Scientist: The target is the type I-E CRISPR-associated protein Cas6/Cse3/CasE from Synergistales, and the binder is a 73-residue minibinder.

Target sequence: MILTKISLELRHPSVRQCLRNCQDMHRNLMSAFGGMARAENSLLYRLVPRKDSVDLYLSSEKCPHAEALGKNGFTVVAQRSLDPLKKIFVAGSRWRFDLVAMPGKKENSERKNSRRVFLRTPEERAAWLTRKGEQNGFRVLGVQEWGESNVWGSRGDSPLSFVSVHFSGVLEVTDSGRFWSGYCHGIGAERAYGMGMLLITRP

Starting design: DDEDLTPEELAARAAEDYGRSWRARSRPRDPDDPDDDDYITPAEFRARYGFFPPGMLTPEQRRRLGLDPDDPR

Predicted starting complex, target first:
Amino acid sequence: MILTKISLELRHPSVRQCLRNCQDMHRNLMSAFGGMARAENSLLYRLVPRKDSVDLYLSSEKCPHAEALGKNGFTVVAQRSLDPLKKIFVAGSRWRFDLVAMPGKKENSERKNSRRVFLRTPEERAAWLTRKGEQNGFRVLGVQEWGESNVWGSRGDSPLSFVSVHFSGVLEVTDSGRFWSGYCHGIGAERAYGMGMLLITRP
Amino acid sequence: DDEDLTPEELAARAAEDYGRSWRARSRPRDPDDPDDDDYITPAEFRARYGFFPPGMLTPEQRRRLGLDPDDPR
């Protein structure tokens, strides 16, 4: 797993297009990996708007092609392997976490084409995150929401939108193998569009 | 300097930077807080660049501004 910090040049037309449309952002990031599928590459990102730029933190299995990104105003400024973190994510260890996700459920679990419905209450979202912990080898010890945000885009003329939630809190690793897998693959839906990147810091 | 950070430190910087950016989006600018000079509010971003970036507005704020919930502008 590789973490790449990217600086987005806000005067660049391609950067503005990607920031206006999450599908264009997704396509641009995918182009840096030679057509590798997002899920195959475990591609996740987090956007951080700044005064004169936007920072993009990208996690992936493969290194992005820096020249391909640079042509579109996406400048790589730092890169590190995350693999050393696997050894410290031991069962019983406790961590601060930061997660921006789309907490949702299938509207009709009996139908193959059932869409996900955003969970509207903090109680439903906390239960959702608890269930994600059980699936991904962690237990939530405490969680706080910082707010909701809209994400927007389109696939051609088809609109694309959803609501994200910013969580932070403390977790305990319960299964190191499952936790590493969840850390790499991301948590929840809409991971193609900047959701599900689990950021971990020391308590 | 980000190039000198360990893998753990770079990952922690991502969370710290997002939290600082979120605070700038959530409160009035404080000229005495040096972190406020590094980050931008949604209103400042729109004034400077002509649009709101994804994830900077709540659904309620968009409705109050009269913005189309399906329009990325």

How does this design sit on the target?

Colleague: All the structures and outcomes here are computed predictions, not measurements. The binder's first helix lies across the target's strands, with binder Leu10, Ala14, Tyr18 and Trp22 facing a surface that includes target Leu3, Tyr57, Val100 and Trp146. The binder's middle section meets the target from Pro49 to Asp52 and around Leu19, while its later residues lie along target Glu148 to Trp152.

Scientist: How does changing binder Arg48 to Tyr affect recognition of the target?

Colleague: Predicted recognition suffers badly. Arg48, in the third helix, forms a salt bridge with target Asp52 and a hydrogen bond to the backbone of target Lys51. The mutant has no reliable placement on the target, plausibly because a neutral ring cannot replace that charge pairing. The starting design remains the current lead.

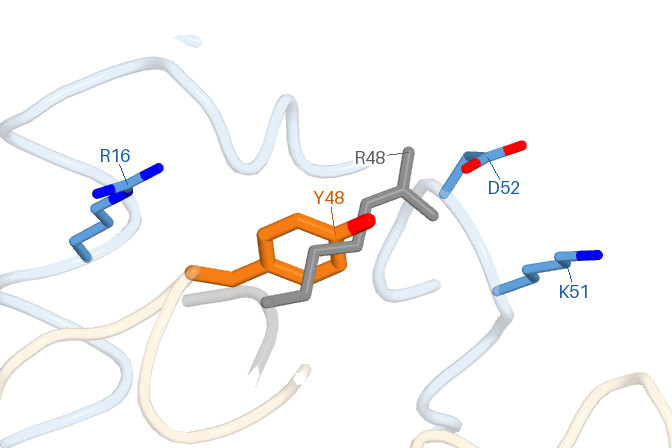
Binder Arg48 to Tyr, overlaid on the earlier pose, with the old side chain gray, the new one orange, and target Arg16, Lys51 and Asp52 blue. Here and below, any dashes link polar atoms that lie close in one sampled model; the discussion ignores those that don't recur across predictions.

Scientist: Is the Arg13 to Phe mutant an improvement in binding?

Colleague: No, it is predicted to be a large regression. Arg13, in the first helix, only grazes target Tyr57, yet with phenylalanine there the complex becomes uncertain. So light a contact doesn't explain so large a loss.

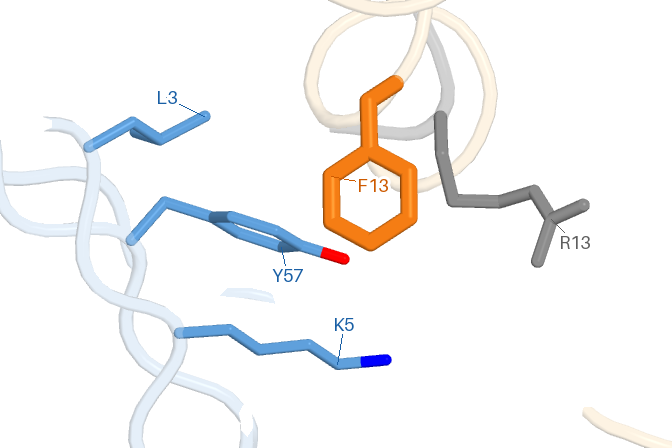
Binder Arg13 to Phe, with target Leu3, Lys5 and Tyr57.

Scientist: Does Ala14 to Phe enhance affinity over the current lead?

Colleague: No, modelled affinity is diminished. Ala14 tucks the first helix against target Tyr57 and Leu199. Phenylalanine gives up both and merely brushes target Leu3, while binder Asp17 loses its packing against target Val48. The ring is probably too bulky for the space the methyl group fills.

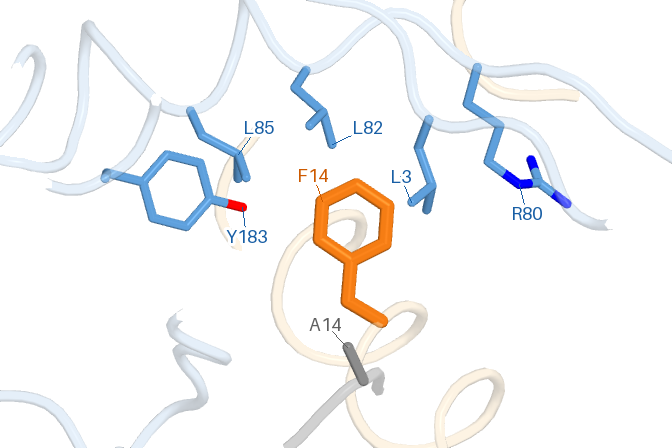
Binder Ala14 to Phe, with the old binder overlaid on the new pose beside target Leu3, Arg80, Leu82, Leu85 and Tyr183.

Scientist: Does binding get worse or better with Arg62 to Asn?

Colleague: Much worse, the prediction says. Arg62 reaches from the fourth helix to lie against target Asn150 and Trp152, and the mutant finds no convincing fit. Arginine's long chain and flat, charged tip suit an aromatic neighbour, and asparagine may be too short to stand in.

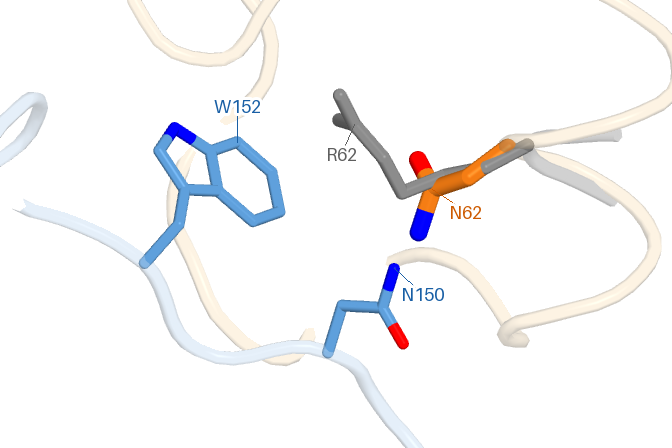
Binder Arg62 to Asn, with target Asn150 and Trp152.

Scientist: Help me understand what Pro7 to Asp does to recognition.

Colleague: It suffers greatly in the prediction. Pro7 sits near the start of the first helix, against target Arg80 and Ser81. Aspartate might seem a good partner for that arginine, but no dependable bound arrangement emerges. Proline's shape and rigidity may matter more here than an added charge.

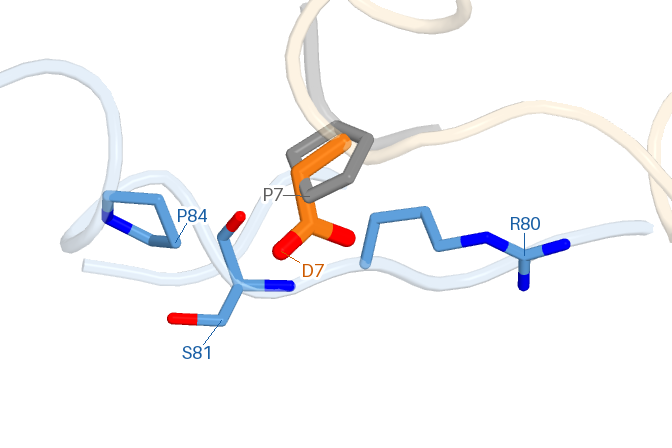
Binder Pro7 to Asp, with target Arg80, Ser81 and Pro84.

Scientist: Does Pro54 to Asn represent an improvement?

Colleague: No, a severe regression in computed binding. This loop proline rests on target Leu19 and Val151, both hydrophobic. The mutant's position is unresolved, perhaps because asparagine is too polar for that patch and also loosens the loop.

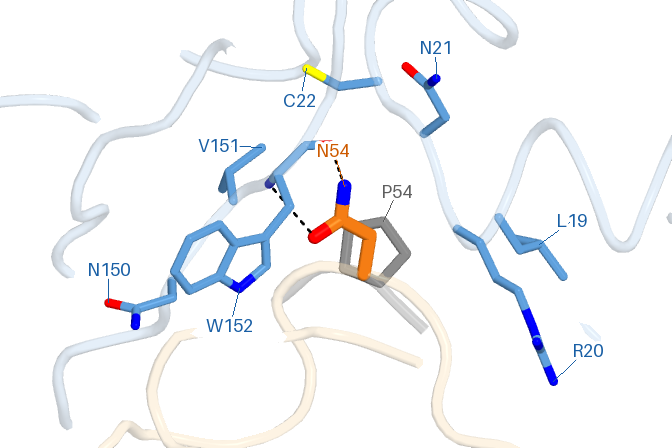
Binder Pro54 to Asn, with target residues including Leu19, Asn150, Val151 and Trp152.

Scientist: Does the Asp38 to Pro mutant show higher affinity than the current lead?

Colleague: No, its expected affinity is far lower. Asp38, in the second helix, shares a backbone-to-backbone hydrogen bond with target Lys51, and the mutant cannot be placed with any assurance. Proline lacks an amide hydrogen and restricts the backbone, either of which could upset that pairing.

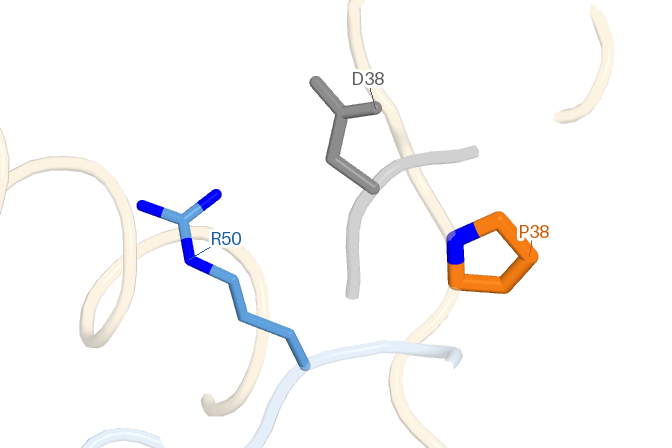
Binder Asp38 to Pro, overlaid on the earlier pose, with target Arg50.

Scientist: Can you tell me whether Asp2 to Glu makes binding worse or better?

Colleague: Worse, going by the prediction. Asp2, in the opening loop, lies against target Lys5 and forms a salt bridge with it. Glutamate keeps the charge, yet the mutant has no clear binding mode. That suggests side-chain length matters too, since the only difference is an extra methylene.

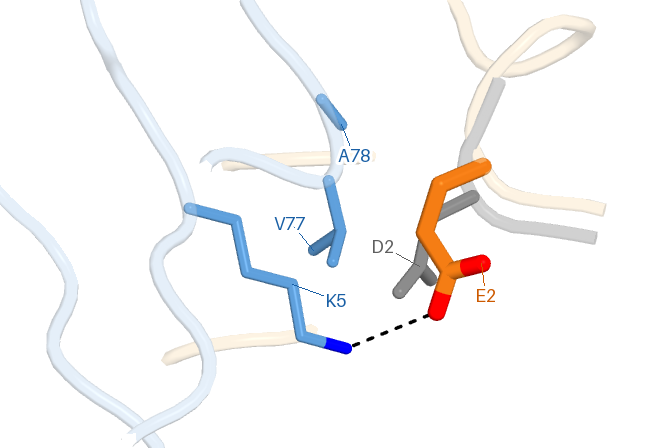
Binder Asp2 to Glu, with target Lys5, Val77 and Ala78.

Scientist: What is the effect of Phe51 to Met on recognition?

Colleague: Modelled recognition suffers. Phe51, in the loop after the third helix, nestles against Arg16, Leu19 and Arg20 on a target helix. With methionine, the way the two proteins meet is uncertain. A flexible chain, though still hydrophobic, may cover that surface less well than a broad ring.

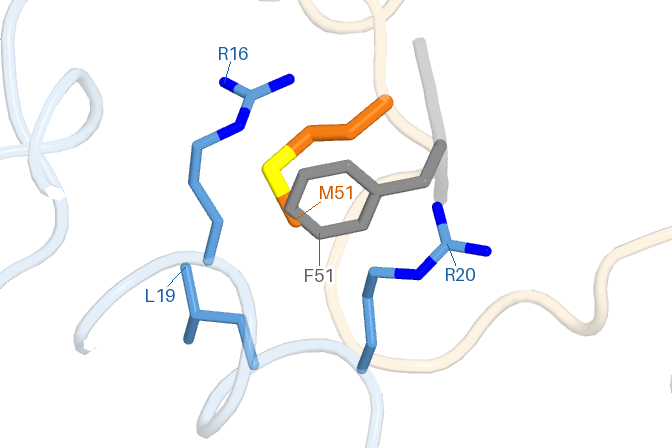
Binder Phe51 to Met, with target Arg16, Leu19 and Arg20.

Scientist: Is Trp22 to Phe an improvement in binding?

Colleague: No, a predicted regression. Trp22, on the first helix, contacts target Trp146, Gly147 and His166, and hydrogen-bonds to the backbone of that Trp146. Phenylalanine, smaller and without a ring NH, keeps only the packing against target Trp146. Elsewhere, binder Leu10 gains contact with target Lys5 and binder Arg25 a hydrogen bond to target Ser149, but these apparently don't compensate.

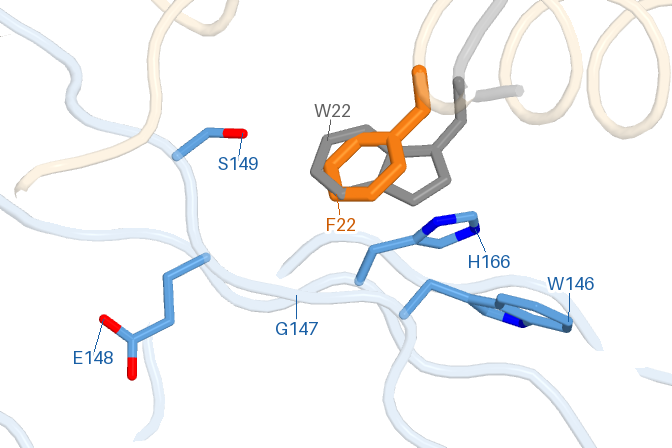
Binder Trp22 to Phe, with target Trp146, Gly147, Glu148, Ser149 and His166.

Scientist: Is affinity enhanced by Asp37 to Pro?

Colleague: No, computed affinity drops sharply. Asp37, in the second helix, makes only glancing contact with target Lys51, which hardly explains why the mutant lacks a trustworthy fit. Proline may distort the backbone that presents neighbouring binder Asp38 to the target.

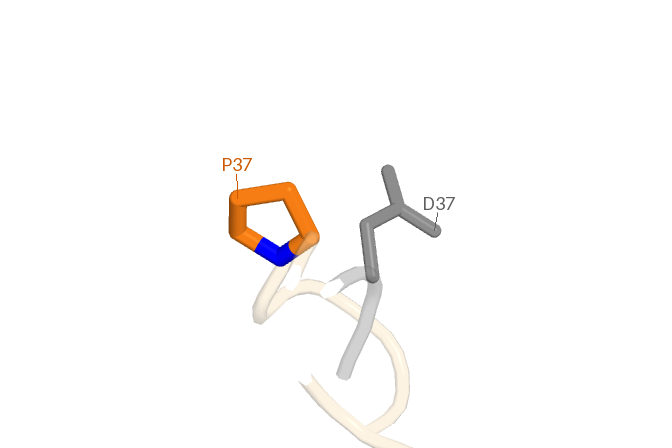
Binder Asp37 to Pro, with no target residue close enough to be drawn.

Scientist: With Gly19 to Arg, does binding get worse or better?

Colleague: Better, according to the prediction, and this mutant replaces the starting design as the current lead. Gly19, in the first helix, has no consistent contact with the target. Arginine reaches target Arg96, Asp98 and Trp146, forming a salt bridge with Asp98 that likely outweighs the nearby positive charge of Arg96.

Other contacts shift too. Binder Asp17 and Phe45 gain packing against target Tyr57 and Val54 respectively, and binder Arg13 comes near the similarly charged target Lys5. Binder Ala12 leaves target Thr201, and binder Ser21 loses its hydrogen bond to the backbone of target Pro49.

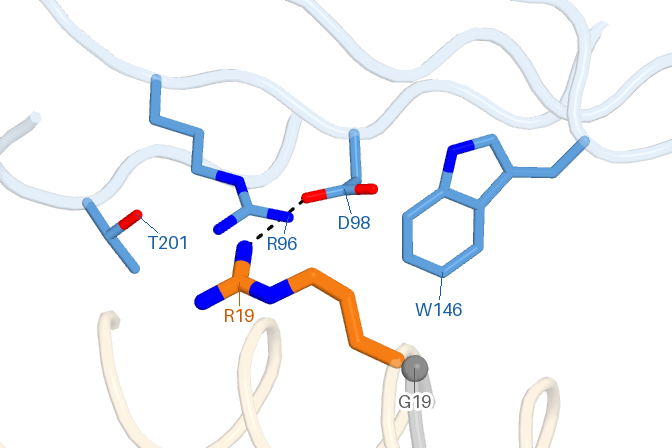
Binder Gly19 to Arg, with target Arg96, Asp98, Trp146 and Thr201.

Scientist: With Arg19 carried forward, how does Asp17 to Ala affect recognition?

Colleague: Recognition is predicted to suffer, so Asp17 stays. From the first helix it forms salt bridges with target Lys5 and Arg50, hydrogen-bonds to target Tyr57, and lies against that ring and target Val48. Alanine only skims target Val48 and Arg50. Among other shifts, binder Ala12 regains target Thr201, while binder Leu10 loses target Ala78 and binder Arg19 its packing with target Arg96. Aspartate's polar network seems worth the cost of sitting near the negative target Asp55.

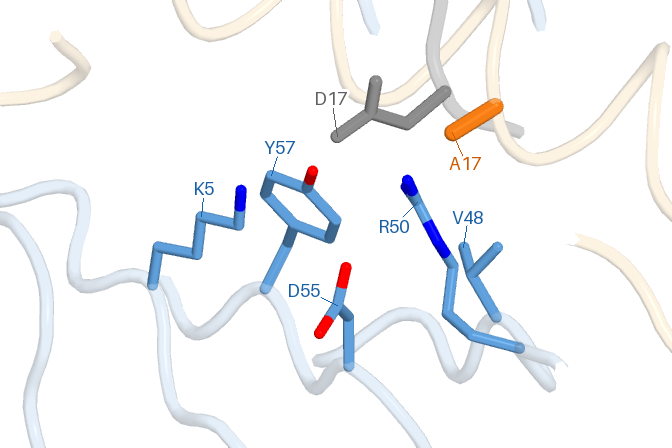
Binder Asp17 to Ala, with target Lys5, Val48, Arg50, Asp55 and Tyr57.

Scientist: Does the Pro72 to Ala mutant improve binding?

Colleague: No, modelled binding is about the same, and the current lead keeps its proline. Pro72, in the binder's tail, leans on target Trp152, whereas alanine has no lasting contact. Binder Thr58 also parts from target Glu148. These contacts appear to contribute little.

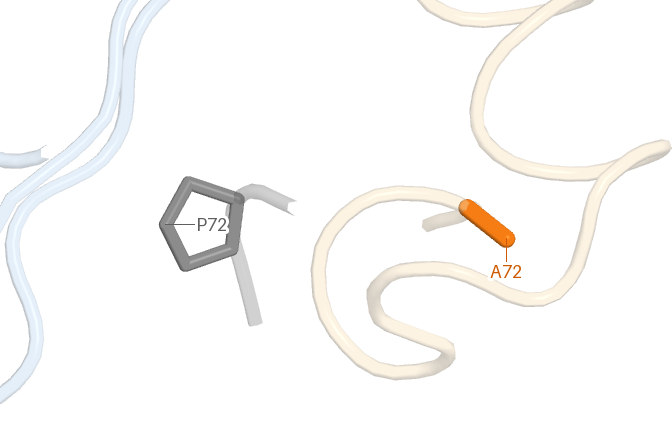
Binder Pro72 to Ala, with the old binder overlaid on the new pose and no target residue near enough to be drawn.

Scientist: Does Pro59 to Asn show enhanced affinity over the current lead?

Colleague: Yes, predicted affinity is enhanced, and the change is kept. Pro59, in the fourth helix, rests against target Glu148, Ser149 and Val163. Asparagine loses the valine contact but adds a backbone-to-backbone hydrogen bond with target Glu148, and hydrogen bonds to both the backbone and side chain of target Asn150. Replacing proline frees a backbone NH and supplies a side-chain amide, which probably suits this polar strand.

Binder Glu8 also gains contact with target Ile88, binder Ser21 recovers its bond to target Pro49, and the backbone of binder Leu57 bonds to target Ser149. In exchange, binder Asp17 loses packing with target Val48 and Tyr57, and binder Arg19 with target Trp146.

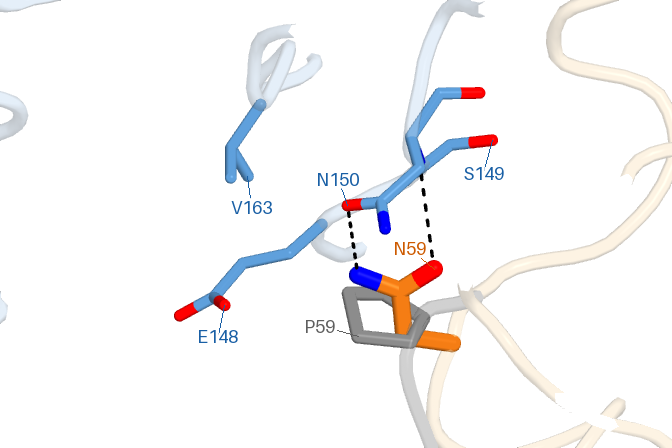
Binder Pro59 to Asn, with target Glu148, Ser149, Asn150 and Val163.

Scientist: Which design is best overall?

Colleague: The one carrying Gly19 to Arg and Pro59 to Asn. It is predicted to bind far better than the start, and its interface is modelled with confidence.

Final design: DDEDLTPEELAARAAEDYRRSWRARSRPRDPDDPDDDDYITPAEFRARYGFFPPGMLTNEQRRRLGLDPDDPR

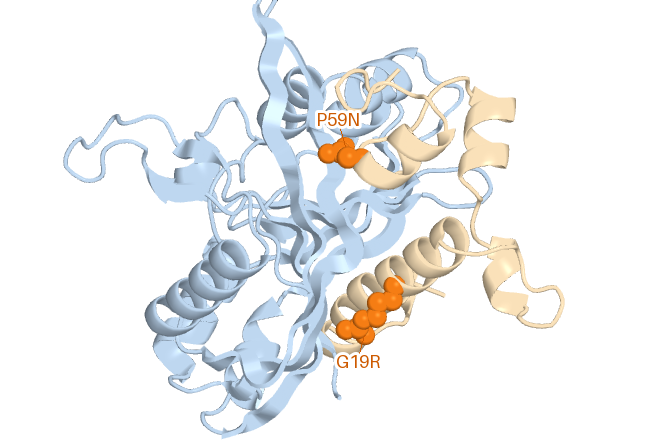
The whole final complex, with the target pale blue, the binder pale orange, and the side chains of binder Arg19 and Asn59 as orange spheres.

Scientist: So what does this target want from a binder?

Colleague: Along the binder's first helix, the predictions favor proline at 7, a small side chain at 14 against target Tyr57, aspartate at 17 for target Lys5 and Arg50, arginine at 19 for target Asp98, and tryptophan at 22 beside target Trp146 and His166. Binder Leu10 and Tyr18 also supply packing, though no mutant tests them.

Elsewhere they favor binder Asp2 and Arg48 paired with target Lys5 and Asp52, the hydrophobic rings of binder Phe51 and Pro54 around target Leu19, and a hydrogen-bonding asparagine at binder position 59 along target Glu148 to Asn150.

They disfavor bulk at binder position 14, proline at 37 or 38, and trading binder Arg13 for phenylalanine or Arg62 for asparagine. Even conservative swaps at 2, 22 and 51 weaken predicted binding. The modelled gains come from giving polar target groups a partner where the binder offers only packing or no side chain at all.